# Designing a nanobody against a GyrI-like protein

The target was a GyrI-like domain-containing protein from Fundidesulfovibrio.

Target sequence: MTQQKIDLFALNRKDYAARRKPRFLEVESGWYLCVEGRGGMDGGEYRQGLQALGLLGRALQARAAAGGQGFKLCRRETLWHMDPGYFDITQTPDEALNWALCMRLPDSVGENELEEVKAALAAKGDVPPALRLAVAMGMEERRCAQMLHVGPREALAESIKALYAFIEERGAYAVGRLHEVALNDPDRTAPDRRRILLRVPVI

Starting nanobody, numbered sequentially along the chain: EVQLVESGGGLVQAGESLRLSCAASGSTFRIYEMGWYRQPPGKQREGVAAIDRYGSIAYAESVKGRFAISKANAKNTVYLQMNSLRPEDTAVYYCKVERLARFYWGQGTQVTVSS

Structure prediction before any mutation:
């Protein structure tokens, strides 16, 4: 018997509109698995956070499938913020960066399910420390500016600057974290072909 | 929608203290971080202090040792105790509440420190 998996990415296609030219859109609230940490993308804490996100995502998916409520794993997302006193993420040193690694979850995946999965994985051993701190939480973004970046991360600063310039030129104001959505898997995609959605809440 | 109510600003002499408060009301969605920013005359808004949901605290270097941030969890209220105030601390002080992605700002409260 074949059950249709929930595909949150497809169900929320409007939120993930991937156009190189910046635009405004209204983004729906969502439910997310989140793992937090500090430092830059090349740091060990970020790497451990990715490990934790993957382990938890797959375990939650397997549990849901066993219960007849299967879902496709969503894209890897990162929300960035800076320590107080920093205003330009492109000029912020790694030690002043903070991140939340997130993956969208169906509303049916509750906090109790997450805690049970965390405990089960921890009991097996060899899990990253960040796994114990993972939470499920709601994300509200509302109106955002969004654009697609295609290429290596070394060129990302130019795209980030373009997104903030668009916000300013349109008379809007950034009121949230820089949000990155990996539209394809960076671990399996050549740097020049990576597709990263950049999003910032605005008023 | 989160609504923020700031209080405690005013005019004081250098060396005196003030305590600001900011109560968050409205939506019950998780509050990720609460903090204080300030905008001195003719300058950009700058961070002063923040406290996250785990109680971790960060301060701007210019206020370390003089200012203390705290919160009352049951009231969704954040406080800024400002001691040994200097004329350089003169600014409009803003409460900021962060949800996971979106930030919310208070209307601001004026703090003026005369010599």

All structures and binding effects here were computed, not measured.

## CDR3 and the target's E140–R142 loop

The first design carried R53L/R102K, and its predicted affinity was reduced. In CDR2, R53 had formed a salt bridge with target E36, whereas leucine only grazed target M137. In CDR3, R102 had hydrogen-bonded to the target backbone at E141, R143 and V202 and lain against R142 and P201; lysine merely rested on E141. Either loss could explain the result.

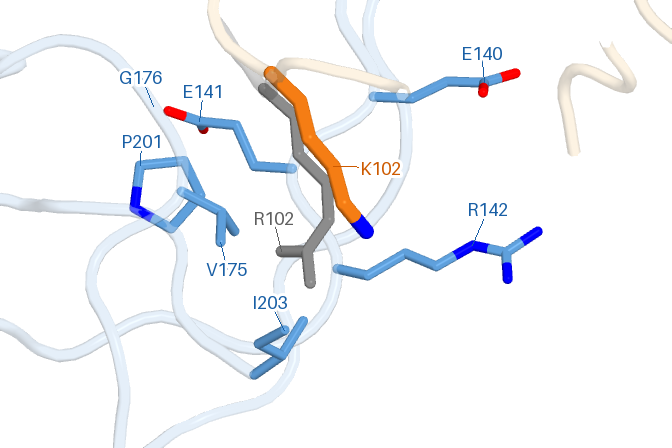
R102K near target E141, R142 and P201, with the old side chain in gray, the new one in orange and target residues in blue. In every panel, a dashed line is a polar contact in that particular model; only those that persist from model to model count as bonds in the text.

According to the prediction, R102Y alone made the binder better at holding the target. Tyrosine gave up arginine's hydrogen bonds but lay against target E141, R142, V175 and P201, suggesting that a broad ring suits this surface. Elsewhere, binder R30 gained a salt bridge with target E36, binder R99 lost one with target E140, and binder D52 came up against target P84, close to the like-charged D83. This became the best design so far.

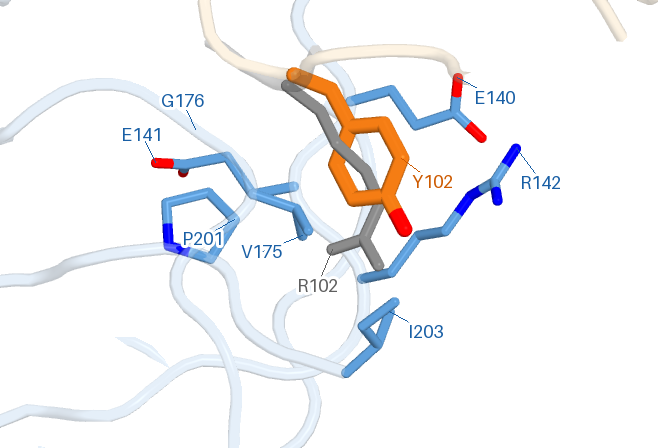
R102Y beside target E141, R142, V175 and P201.

With Y104W added, the modelled interface was far less stable. Binder Y104 had hydrogen-bonded to target E140, and tryptophan is bulkier and lacks the hydroxyl. The complex could no longer be modelled reliably, leaving no new contacts to interpret.

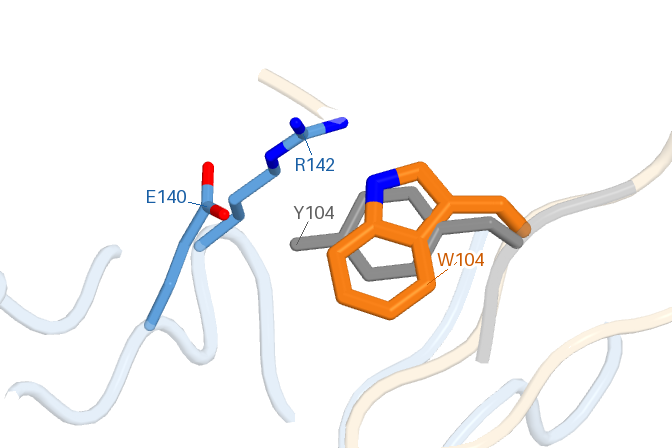
Y104W laid onto the earlier design's pose, near target E140 and R142.

Predicted affinity after Y104M also fell sharply, again without a trustworthy binding arrangement. Methionine cannot reproduce the hydrogen bond to target E140, so both replacements pointed to a need for tyrosine's hydroxyl, held at the right reach.

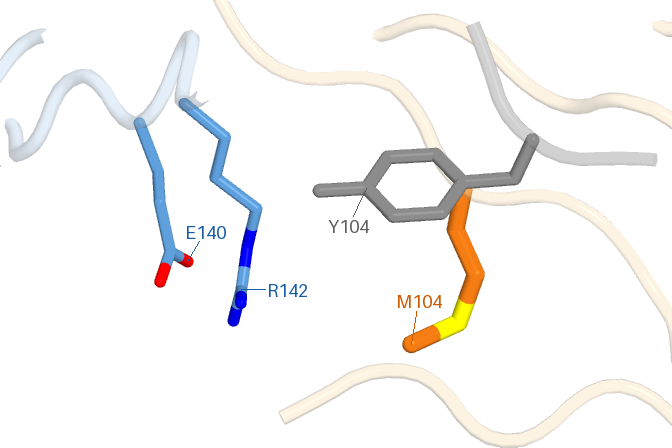
Y104M near target E140 and R142.

Y102I/Y104W was predicted to make the binder much worse at holding the target. It removed both the ring lying on target V175 and P201 and the hydroxyl facing E140, and the binder's placement became uncertain. Since Y104W alone had done as much, this said little about isoleucine.

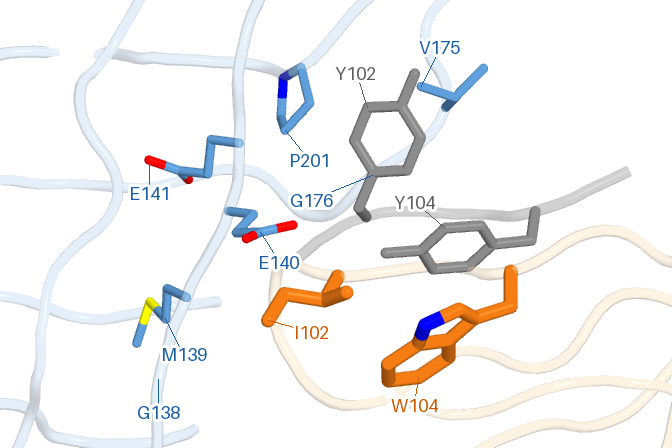
Y102I/Y104W near target E140, E141, V175 and P201.

## CDR1 and CDR2 around target E36 and D83

The modelled interface after Y32F, made on the R102Y design, was probably less stable. Binder Y32 had hydrogen-bonded to target E36 and leaned on R177. Phenylalanine still touched E36 and met H81, but lost the bond and the R177 contact. Binder L100 reached target C102 and binder Y102 gained a hydrogen bond to target R142, apparently without making up the difference.

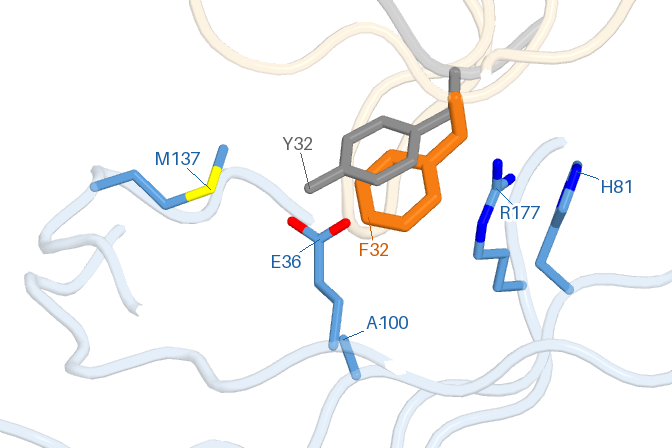
Y32F among target E36, H81, M137 and R177.

Predicted affinity improved after E33Q/D52N. Binder residue 33 only brushed target M82 and P84, before and after. At 52, asparagine kept the P84 contact and replaced the like-charge encounter with target D83 by a hydrogen bond. Binder Y54 also reached target N98, while Y32 left target R177. Relief of repulsion is a plausible explanation, though neither mutation was tested alone. Both joined R102Y in the best design so far.

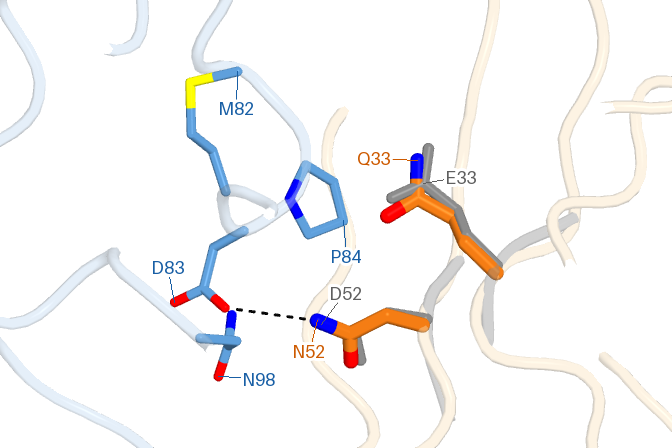
E33Q/D52N beside target M82, D83 and P84.

On this background, the prediction was that Y32F left the binder no better or worse at holding the target. The ring again lost its hydrogen bond to target E36, this time settling on M137. However, binder Y54 now hydrogen-bonded to E36, binder R53 pressed against it, and binder S56 touched target D83. Neighbours may therefore be able to cover for the missing hydroxyl. Tyrosine stayed.

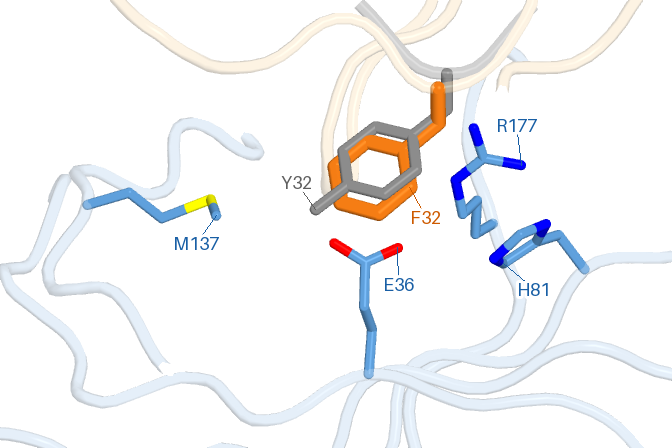
Y32F near target E36, H81 and M137.

The modelled interface after R30A was less stable. Binder R30 had lain along target V135 and E36, forming a salt bridge with the latter, while alanine scarcely reached M137. New contacts from binder Y32 to target H81 and binder Y102 to target R142 did not appear to compensate for the lost reach and charge.

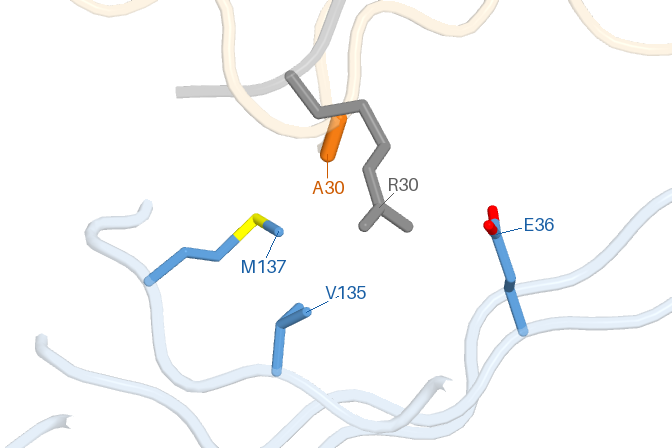
R30A near target E36, V135 and M137.

Predicted affinity after F29L was essentially unchanged. Binder F29 had rested on target M137 and G138, whereas leucine made no consistent contact, and binder S56 picked up target D83. The ring seemed to contribute little, but the mutation offered no gain and was left behind.

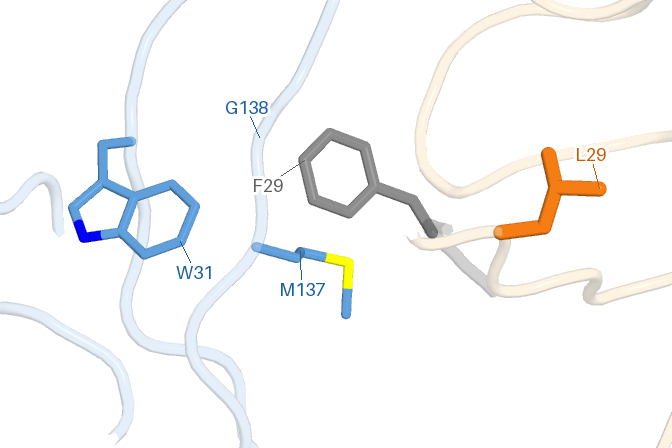
F29L near target W31, M137 and G138.

According to the prediction, R30S/R99N weakened the binder's hold. Serine touched target M137 but lost the salt bridge to E36, while binder residue 99 kept its backbone hydrogen bond to target R177. Binder Y32 gained contacts with target H81 and R177. The result fitted that of R30A, although a cost from R99N could not be excluded.

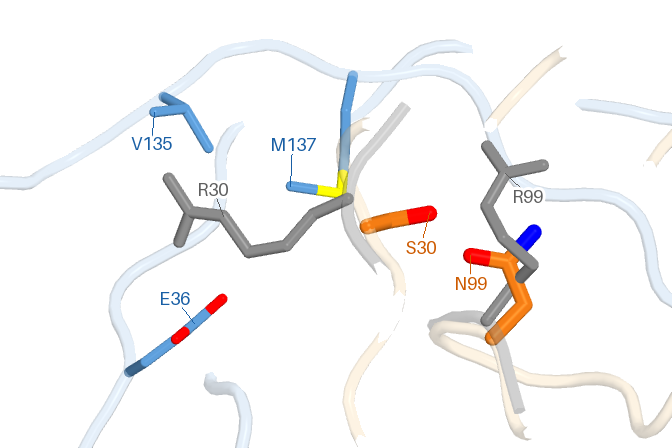
R30S/R99N, with target E36, V135 and M137 shown.

The modelled interface after F29Y was about as stable as before. Tyrosine kept the contacts with target M137 and G138 and added W31; binder Y54 also bonded to target E36, and binder S56 met target D83. As with leucine, position 29 seemed tolerant, and phenylalanine was retained.

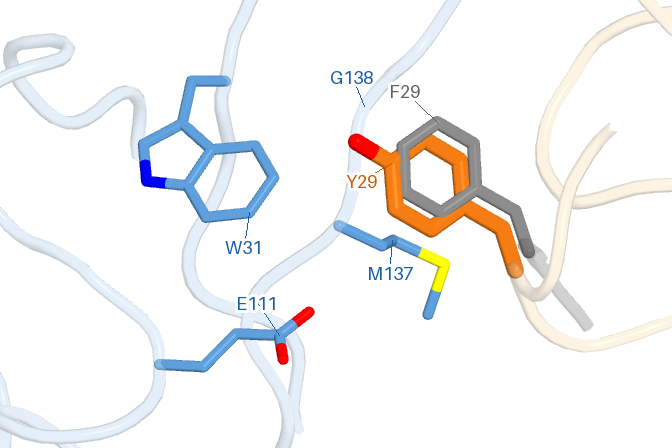
F29Y beside target W31, M137 and G138.

Predicted affinity after S56A stayed about the same. Binder S56 had sat against target P84, and alanine touched both P84 and D83. The hydroxyl appeared dispensable, but the mutation was not carried forward.

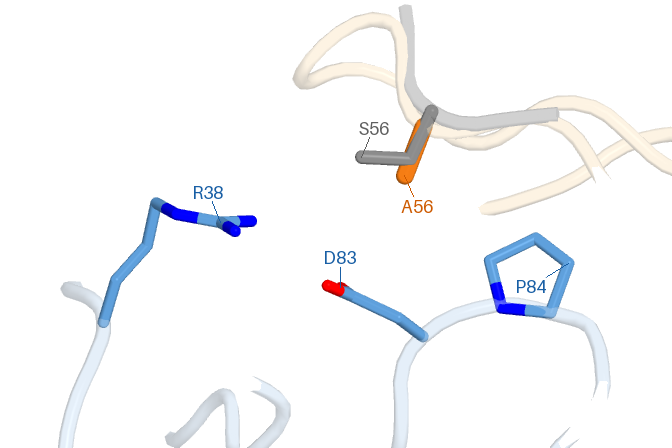
S56A near target R38, D83 and P84.

Y32K was predicted to loosen the binder's hold. Lysine traded tyrosine's hydrogen bond to target E36 for a salt bridge and lay against target R177. Given that phenylalanine had been tolerated at least once, the ring may matter more than a polar link to E36. A positive charge beside R177 may also have been unwelcome.

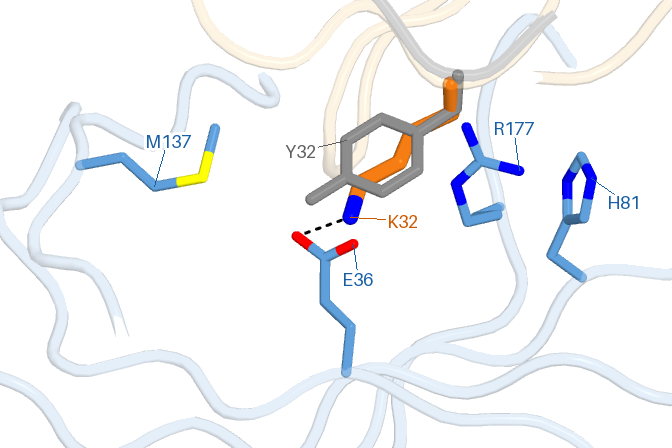
Y32K among target E36, H81, M137 and R177.

## CDR3 along target V175–R177

The modelled interface after R99E was less stable. Binder residue 99 kept its backbone hydrogen bond to target R177, but binder Y104 lost its bond to target E140. R99 had paired with E140 in the starting design, so an acid here may have disturbed that neighbourhood. Losing the positive charge could likewise have contributed in R30S/R99N.

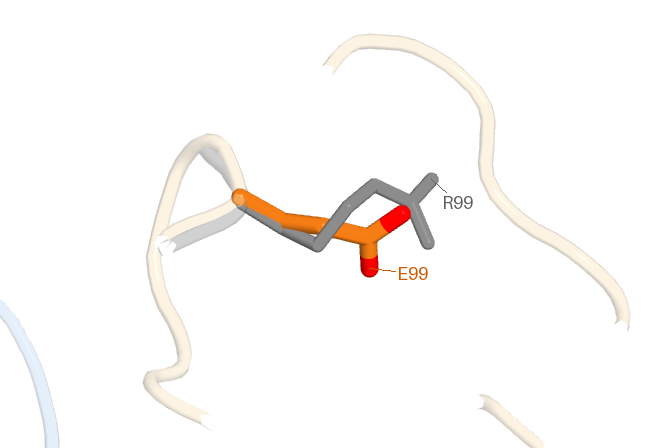
R99E, with no target residue close enough to be drawn.

Predicted affinity improved after F103D. Binder F103 had lain across target V175, G176 and R177. Aspartate kept the contact and backbone hydrogen bond with V175 and formed a salt bridge with R177, suggesting that complementary charge was worth more here than a large ring. Binder E98 also drew against target R177, Y32 against target H81 and Q33 against target P84, while binder L100 lost its backbone bond to R177. The mutation was kept.

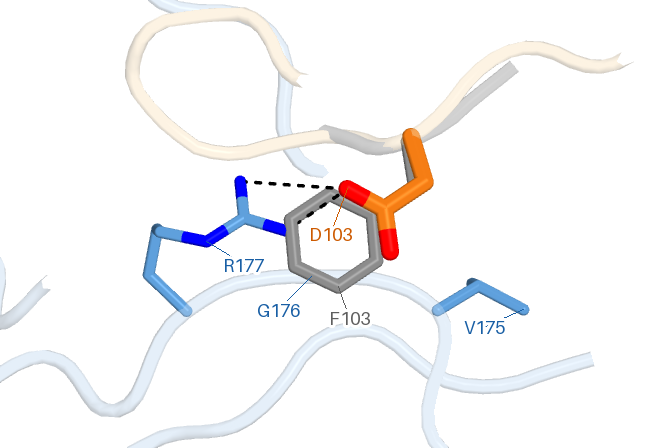
F103D beside target V175, G176 and R177.

## The assembled interface

The best design overall carried E33Q/D52N/R102Y/F103D. It was predicted to bind far better than the starting nanobody, with a confidently modelled interface.

Final sequence: EVQLVESGGGLVQAGESLRLSCAASGSTFRIYQMGWYRQPPGKQREGVAAINRYGSIAYAESVKGRFAISKANAKNTVYLQMNSLRPEDTAVYYCKVERLAYDYWGQGTQVTVSS

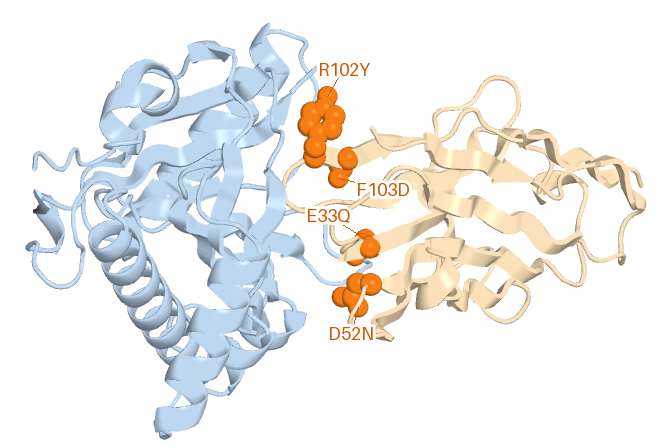
The final complex, with the target in pale blue, the binder in pale orange and the side chains that differ from the start as orange spheres.

The predictions favor a CDR3 that hydrogen-bonds to target V175 and R177 through its backbone and offers R177 acidic partners, binder E98 and D103. They favor tyrosine at binder 102, over target V175 and P201, and especially at 104, facing target E140. Binder L100 sat in a hydrophobic patch of target L79, C102, M137 and M139, though it was never varied.

Around target E36, the predictions favor arginine at binder 30 and an aromatic ring at 32, preferably tyrosine; R53 supplied another salt bridge but was never changed alone. Near target D83 and P84, they favor neutral amides at 33 and 52, tested only as a pair. Binder positions 29 and 56 tolerated the modest changes tried. The changes to avoid are replacing Y104, shortening R30, and putting lysine at 32 or glutamate at 99.